Scientist: The target is a DUF3077 domain-containing protein from Stenotrophomonas: MTTRKNPPLHAVGTVTDDENPTSDLSTFQGCLTRIRDGEGSDGMLWPEENLSDGRRQSLARIDRAATGILTAVEMLHAANRCKTMATPRRHLDEGVVEGLFFACRELAELVCREVRPA

The starting minibinder is: SFHQLLLNMANIVDMLPPDELMEKLFELAQELIDLEEDPDSDPEDIMEAIEKLIDQAEYMADEVKDSDDPAHKGFWGVLKLAVFLLEQELEDLQ

Here is the predicted structure of the unmutated complex.
Amino acid sequence: MTTRKNPPLHAVGTVTDDENPTSDLSTFQGCLTRIRDGEGSDGMLWPEENLSDGRRQSLARIDRAATGILTAVEMLHAANRCKTMATPRRHLDEGVVEGLFFACRELAELVCREVRPA
Amino acid sequence: SFHQLLLNMANIVDMLPPDELMEKLFELAQELIDLEEDPDSDPEDIMEAIEKLIDQAEYMADEVKDSDDPAHKGFWGVLKLAVFLLEQELEDLQ
Repeated sequence: MTTRKNPPLHAVGTVTDDENPTSDLSTFQGCLTRIRDGEGSDGMLWPEENLSDGRRQSLARIDRAATGILTAVEMLHAANRCKTMATPRRHLDEGVVEGLFFACRELAELVCREVRPA
Repeated sequence: SFHQLLLNMANIVDMLPPDELMEKLFELAQELIDLEEDPDSDPEDIMEAIEKLIDQAEYMADEVKDSDDPAHKGFWGVLKLAVFLLEQELEDLQ
């Protein structure tokens, strides 16, 4: 519902099916491009009606940032649990762990900015 | 899957500056994915693609490693995490 007319008919009438490989969901860059175009982290158009294009894009960025925080937290959790392992080369470097905390903080700050009314 | 993890990590770094070198990183990641999805691929070609991706990620991490910018610290961390995981995959192929 972003800028498309009727989504099923627009999909029929589009020239995007085979002409834009970066939109191909079977490729890494195609998935990322779809998310950047204002889709949620699941690749689906944001369903709420009566949203401005700017607000829809803000919600998509919030969803992407929340998904990124979740991923980083899962990695931090795994790293913390692996600290009991006997082979230090399999441990995640402490500097990398600190970097993941910074990534989480930056993404959370983005969410805080994007949820505020304009 | 490993492909989904790469997508998730790329999503994180894409939301953090800087982004000029991300095009090259995405190209190398796509080359690796294409080789891994082709059942006729030579394992040595897969290992080379992993090594190229590691080299690019290390280069990008070095560009920001001395920055005090919190966004750069996050960028560095996620890139080094990607290197860590790619090195494990490279070891598994040997």

All structures and outcomes here come from computed predictions, with no affinity measured.

What happens with tryptophan in place of the binder's Phe84?

Colleague: Phe84, on helix 4, rests against the target's Arg90, His91 and Leu92. The design performs about the same in silico, so the starting sequence remains the reference, the design to build on and compare against. Tryptophan keeps only the Leu92 contact, suggesting the other two are dispensable.

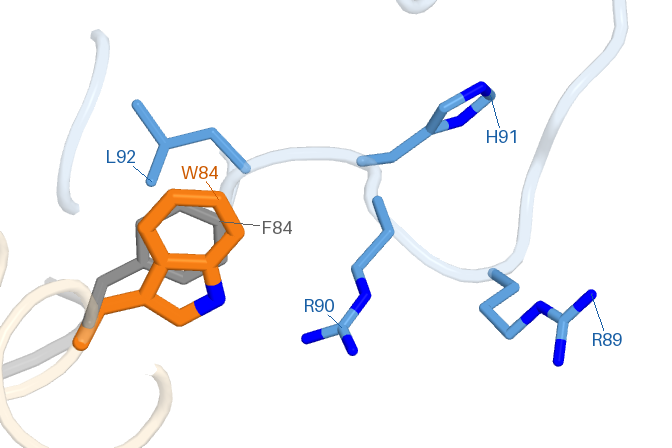
Tryptophan (orange) in place of Phe84 (gray), with the target's Arg90, His91 and Leu92 (blue). In every panel, a dashed line is a polar contact in that particular model; only those that persist from model to model count as bonds in the text.

Scientist: What about arginine in place of Gln4 and valine in place of Phe75?

Colleague: Neither old residue, on helices 1 and 4 respectively, consistently touches the target. This is a better predicted binder and becomes the reference. The new residues make no lasting contact either, but the binder's Leu16 now meets the target's Ala103, and its Pro70 the target's Glu106. The benefit may be indirect, and neither change can be credited alone.

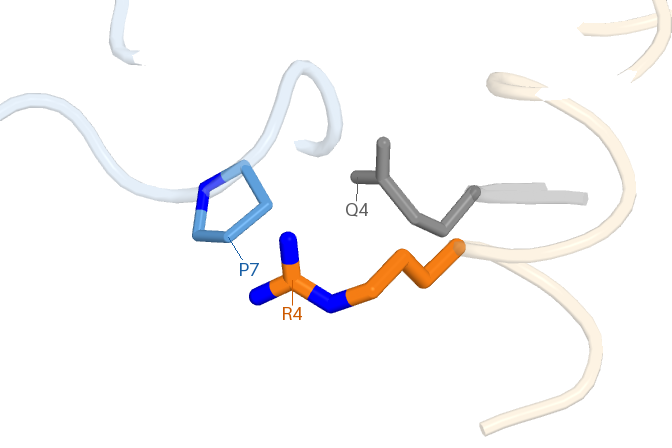
Arginine in place of Gln4, with the target's Pro7.

Scientist: And tyrosine in place of Asp14, with histidine in place of Ala71?

Colleague: Asp14, on helix 1, forms salt bridges with the target's Arg36 and Arg64 and touches its Leu32. Ala71, on helix 4, meets the target's Glu106. The design underperforms in silico. Tyrosine keeps Leu32 and hydrogen-bonds to Arg36, and histidine hydrogen-bonds to Glu106, but the binder moves, losing the salt bridges and some packing elsewhere. Removing a negative charge beside arginines is a plausible cost, though histidine may contribute.

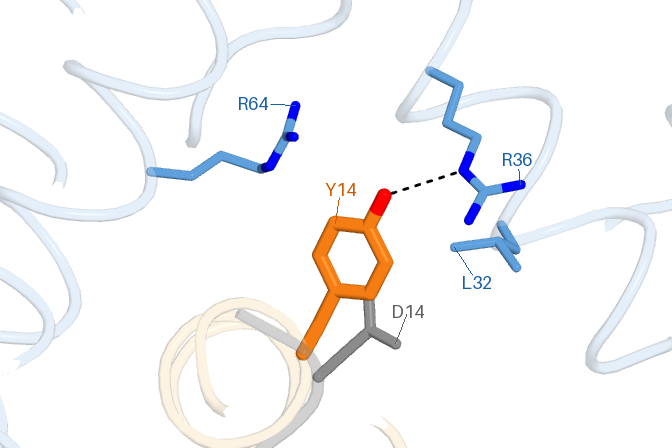
Tyrosine in place of Asp14, with the target's Leu32, Arg36 and Arg64.

Scientist: How does aspartate in place of Glu37 fare?

Colleague: Glu37, on helix 2, only grazes the target's Leu9. The prediction is essentially unchanged, and the reference stays. Aspartate keeps the charge on a shorter side chain and loses that touch, which probably matters little.

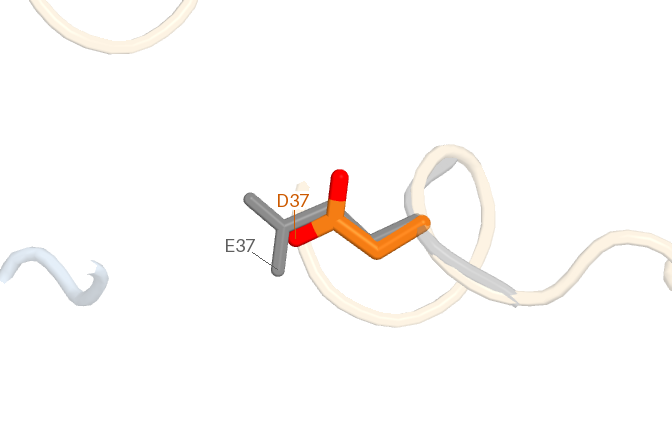
Aspartate in place of Glu37, with the old binder overlaid on the new pose and no target residue nearby.

Scientist: Suppose we have isoleucine in place of Leu7 and methionine in place of Phe84?

Colleague: Leu7, on helix 1, lies against the target's Leu9 and Phe28, and Phe84 against its Arg90 to Leu92 stretch. The design ties with the reference and is set aside. Isoleucine retains Phe28 and methionine retains Leu92, so those hydrophobic contacts may suffice.

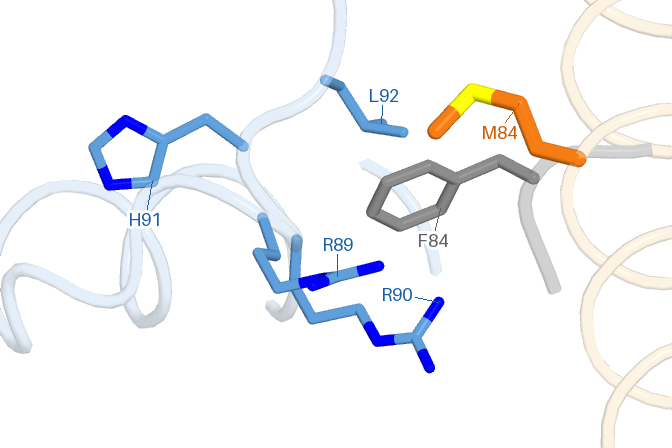
Methionine in place of Phe84, with the target's Arg90, His91 and Leu92.

Scientist: What does arginine in place of Glu23 do?

Colleague: Glu23, on helix 2, brushes the target's Gln29. The result is a poorer predicted binder. Arginine brushes Gln29 too, but the binder's Asp14 loses its salt bridge to the target's Arg64, and its Phe84 leaves the target's Arg90. Positive charge may be unwelcome near this arginine-rich surface.

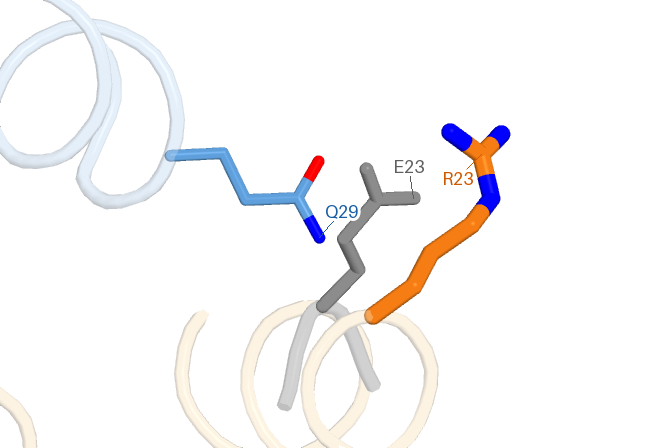
Arginine in place of Glu23, with the target's Gln29.

Scientist: And asparagine in place of Ile12, with tyrosine in place of Met15?

Colleague: Both sit on helix 1. Ile12 contacts the target's Gly68, Thr71 and Leu107, and Met15 its Arg61, Arg64, Leu107 and Leu110. In silico, the pair underperforms. The binder repositions, asparagine reaches only Leu110, and tyrosine finds no stable partner. This leucine-lined patch probably prefers nonpolar, aliphatic side chains, though the two effects cannot be separated.

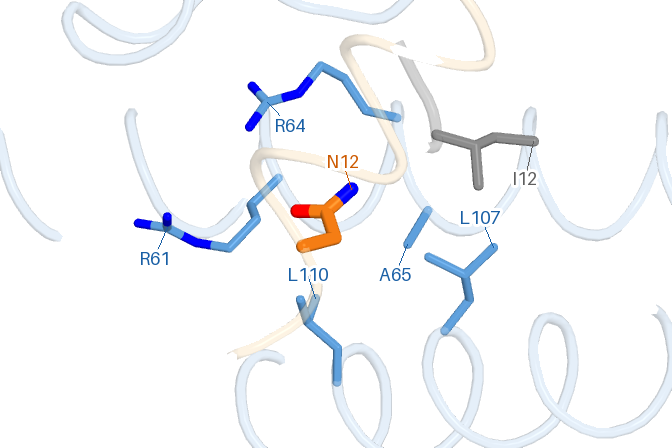
Asparagine in place of Ile12, with the old binder overlaid on the new pose and the target's Arg64, Leu107 and Leu110.

Scientist: What about methionine in place of Ala10?

Colleague: Ala10, on helix 1, sits against the target's Phe28. This design outperforms the reference in silico and replaces it. Methionine makes no persistent contact with the target, so the contacts do not explain the gain.

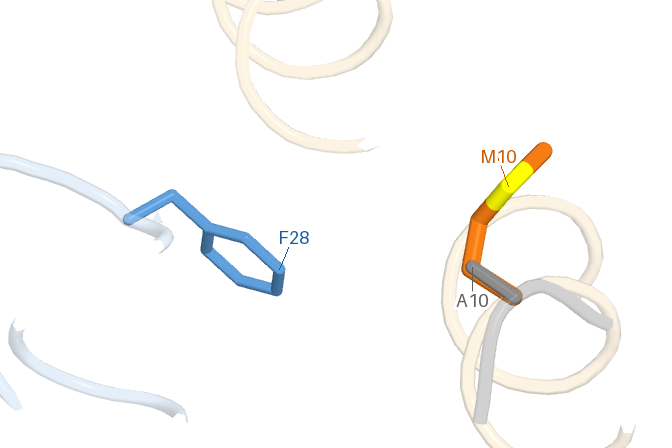
Methionine in place of Ala10, with the target's Phe28.

Scientist: How about aspartate in place of Glu23 and serine in place of Pro70?

Colleague: In this reference, Glu23 touches the target's Gln29, and Pro70, on helix 4, its Phe102. Predicted binding is similar, so neither change is kept. Aspartate skims the target's Gln29 and Arg36, while serine keeps Phe102 and hydrogen-bonds to the target's Glu106. Such a bond may do little more than replace one to water.

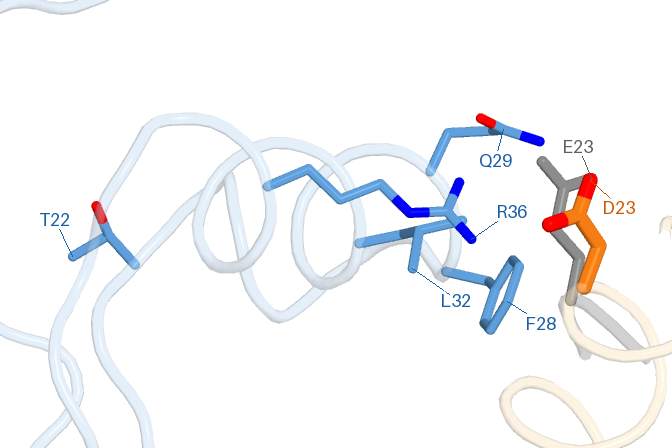
Aspartate in place of Glu23, with the target's Phe28, Gln29 and Arg36.

Scientist: What follows from glutamine in place of Pro17 and alanine in place of Leu81?

Colleague: Pro17 is in a loop without a regular target partner, while Leu81, on helix 4, nestles against the target's Met75, Leu92 and Leu100. Together the changes give a better predicted binder, the new reference. Glutamine stays unengaged, alanine just grazes the target's Met75, Leu92 and Val96, and the binder's Met9 gains contact with Met75. A smaller side chain or a freer loop might let the helices settle differently, but neither change appears alone.

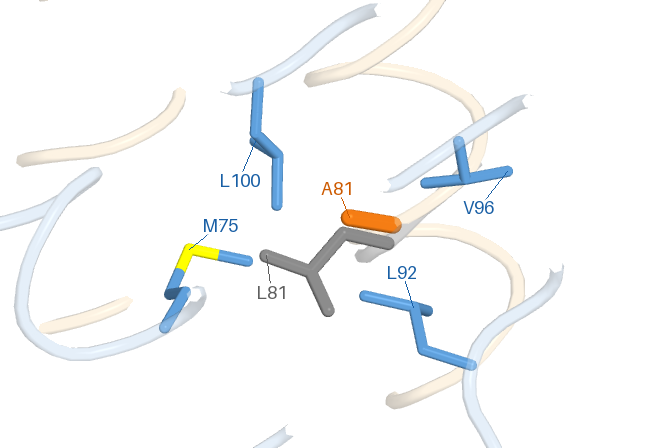
Alanine in place of Leu81, with the target's Met75, Leu92, Val96 and Leu100.

Scientist: And valine in place of Leu6, with arginine in place of Ala29?

Colleague: Leu6, on helix 1, lightly touches the target's Phe28, and Ala29, on helix 2, has no firm target contact. The design comes out level, leaving the reference in place. The binder moves, but neither new residue engages the target, suggesting both positions are peripheral.

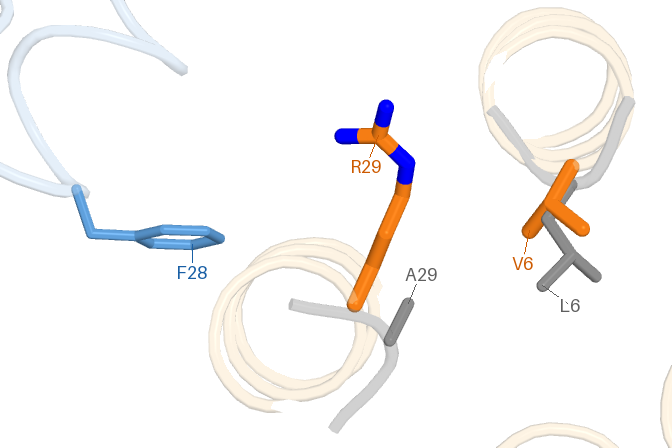
Arginine in place of Ala29 and valine in place of Leu6, with the target's Phe28.

Scientist: What about tyrosine in place of Glu23 and methionine in place of Glu27?

Colleague: Neither helix 2 glutamate reliably contacts the target in this reference. Predicted binding hardly differs, and the reference stands. Both new residues lean on the target's Phe28 as the binder shifts, apparently without net benefit. Position 23 therefore seems not to require an acid.

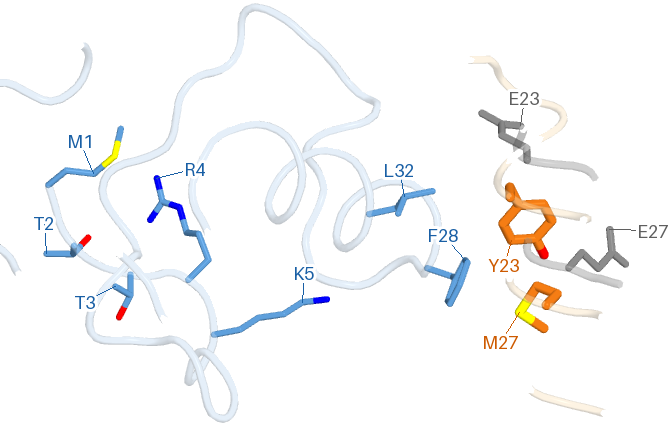
Tyrosine in place of Glu23 and methionine in place of Glu27, with the target's Phe28, Leu32 and N-terminal residues.

Scientist: Suppose we have arginine in place of Gln30 and phenylalanine in place of Ile33?

Colleague: On helix 2, Gln30 touches the target's Thr27 and hydrogen-bonds to the backbone of its Phe28, a residue Ile33 grazes. It is a tie in silico, so both changes are dropped. The binder resettles, with arginine brushing the target's Leu9 and phenylalanine disengaged. That backbone hydrogen bond appears dispensable.

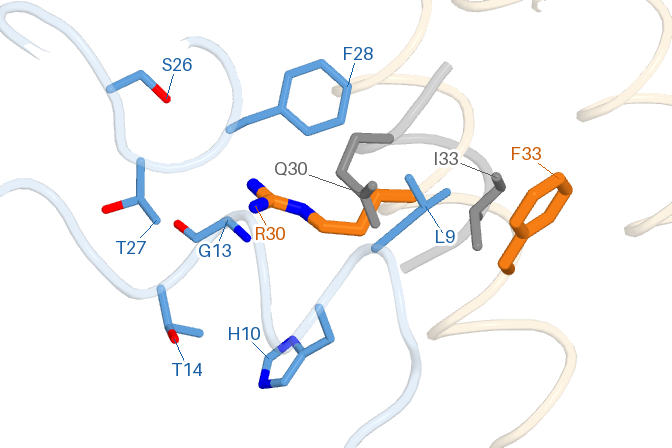
Arginine in place of Gln30 and phenylalanine in place of Ile33, with the target's Leu9, Thr27 and Phe28.

Scientist: And glutamate in place of Lys24, with asparagine in place of Ala29?

Colleague: Both helix 2 positions lack lasting target contacts. The design matches the reference without replacing it. The binder's Leu85 picks up the target's Met75, but the new residues remain outside the interface, which may be why little changes.

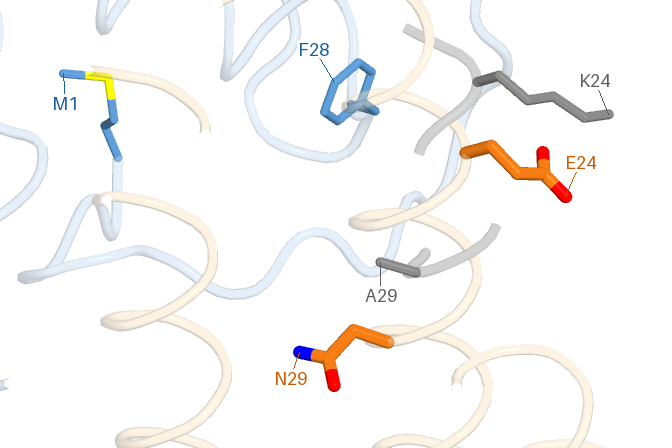
Glutamate in place of Lys24 and asparagine in place of Ala29, with the target's Met1 and Phe28.

Scientist: How does aspartate in place of Pro70 fare?

Colleague: Pro70 now rests on the target's Phe102 and Glu106. This is an equivalent predicted binder, and proline stays. Aspartate keeps both contacts and forms a salt bridge with the target's Arg105, but lies near the negative Glu106. Attraction and repulsion may cancel.

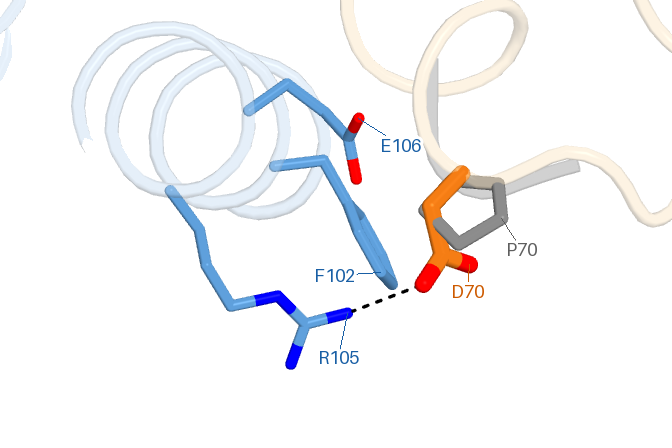
Aspartate in place of Pro70, with the target's Phe102, Arg105 and Glu106.

Scientist: What about phenylalanine in place of Leu6 and valine in place of Leu25?

Colleague: Leu6 skims the target's Phe28, while Leu25, on helix 2, has no consistent target partner. The outcome is about even, and the reference holds. Neither replacement engages the target, so the added ring seems to offer nothing.

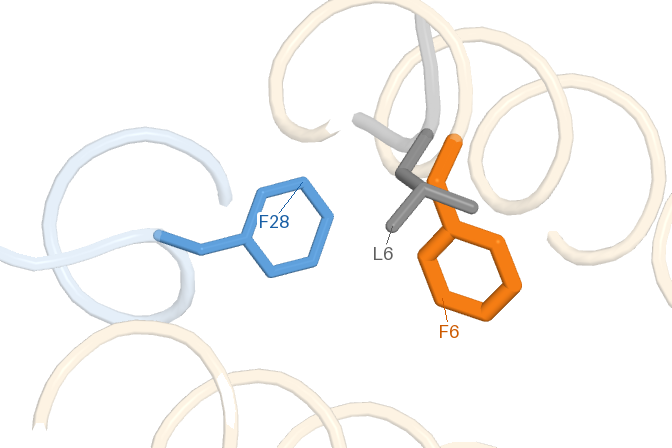
Phenylalanine in place of Leu6, with the target's Phe28.

Scientist: And aspartate in place of Leu21, with isoleucine in place of Pro43?

Colleague: Leu21 on helix 2 and Pro43 on helix 3 lie outside the interface. The design performs comparably in silico and is not adopted. The new residues also stay clear of the target, which probably explains the tolerance.

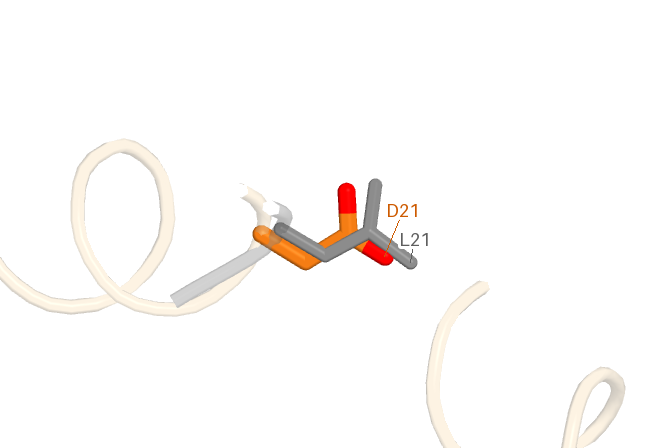
Aspartate in place of Leu21, with no target residue nearby.

Scientist: What happens with methionine in place of Leu6 and tryptophan in place of Glu27?

Colleague: Leu6 has its glancing contact with the target's Phe28, and Glu27 has none that persists. Predicted binding stays level, so the reference remains. Methionine loses that touch while tryptophan settles against Phe28, again suggesting that extra coverage there adds little.

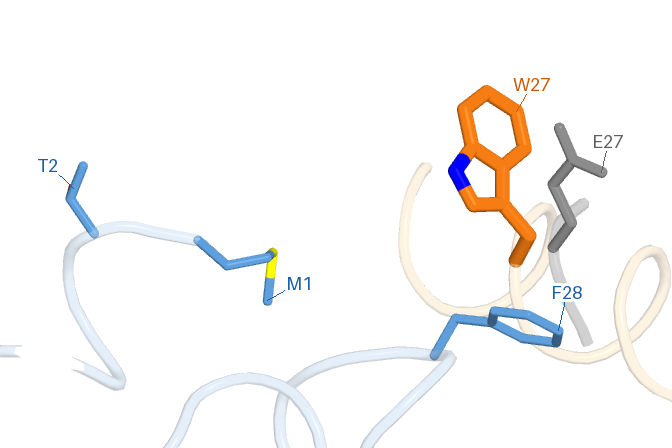
Tryptophan in place of Glu27, with the target's Met1, Thr2 and Phe28.

Scientist: Which design is best overall?

Colleague: The one carrying Arg4, Met10, Gln17, Val75 and Ala81. It is a far better predicted binder than the start, with a confidently modelled interface: SFHRLLLNMMNIVDMLQPDELMEKLFELAQELIDLEEDPDSDPEDIMEAIEKLIDQAEYMADEVKDSDDPAHKGVWGVLKAAVFLLEQELEDLQ

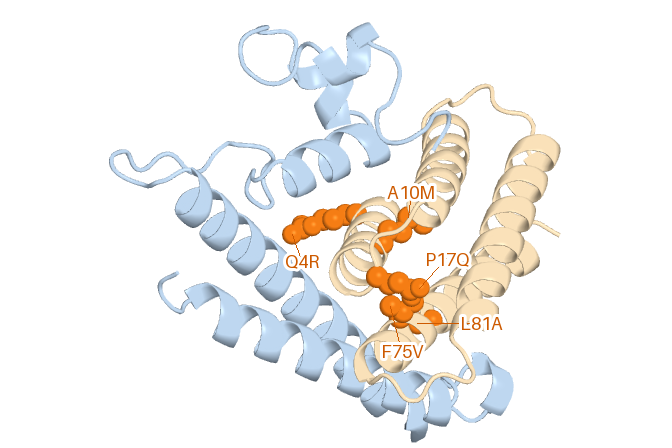
The final complex, with the target pale blue, the binder pale orange and side chains differing from the start as orange spheres.

Scientist: So what does this target want from a binder?

Colleague: The predictions favor a nonpolar face on helix 1. Ile12, Met15 and Leu16 cover the patch around the target's Leu107, Leu5 and Met9 meet its Met75, and Leu7 meets its Phe28. Alongside them, the binder's acidic Asp14 pairs with the target's Arg36, and Asn11 hydrogen-bonds to the target's Arg64 backbone.

On helix 4, Pro70 and Ala71 lie by the target's Glu106, Trp76 and Lys80 cover its Val96, and Glu91 pairs with its Arg89. Several large hydrophobic side chains serve at binder position 84, against the target's Leu92, while alanine suffices at 81.

The predictions disfavor arginine at binder position 23 and, judging from paired changes, giving up the acid at 14 or the aliphatic side chains at 12 and 15. Extra bulk against the target's Phe28 brings no predicted gain. The retained changes all have little or no direct target contact, so positions around the interface deserve attention too.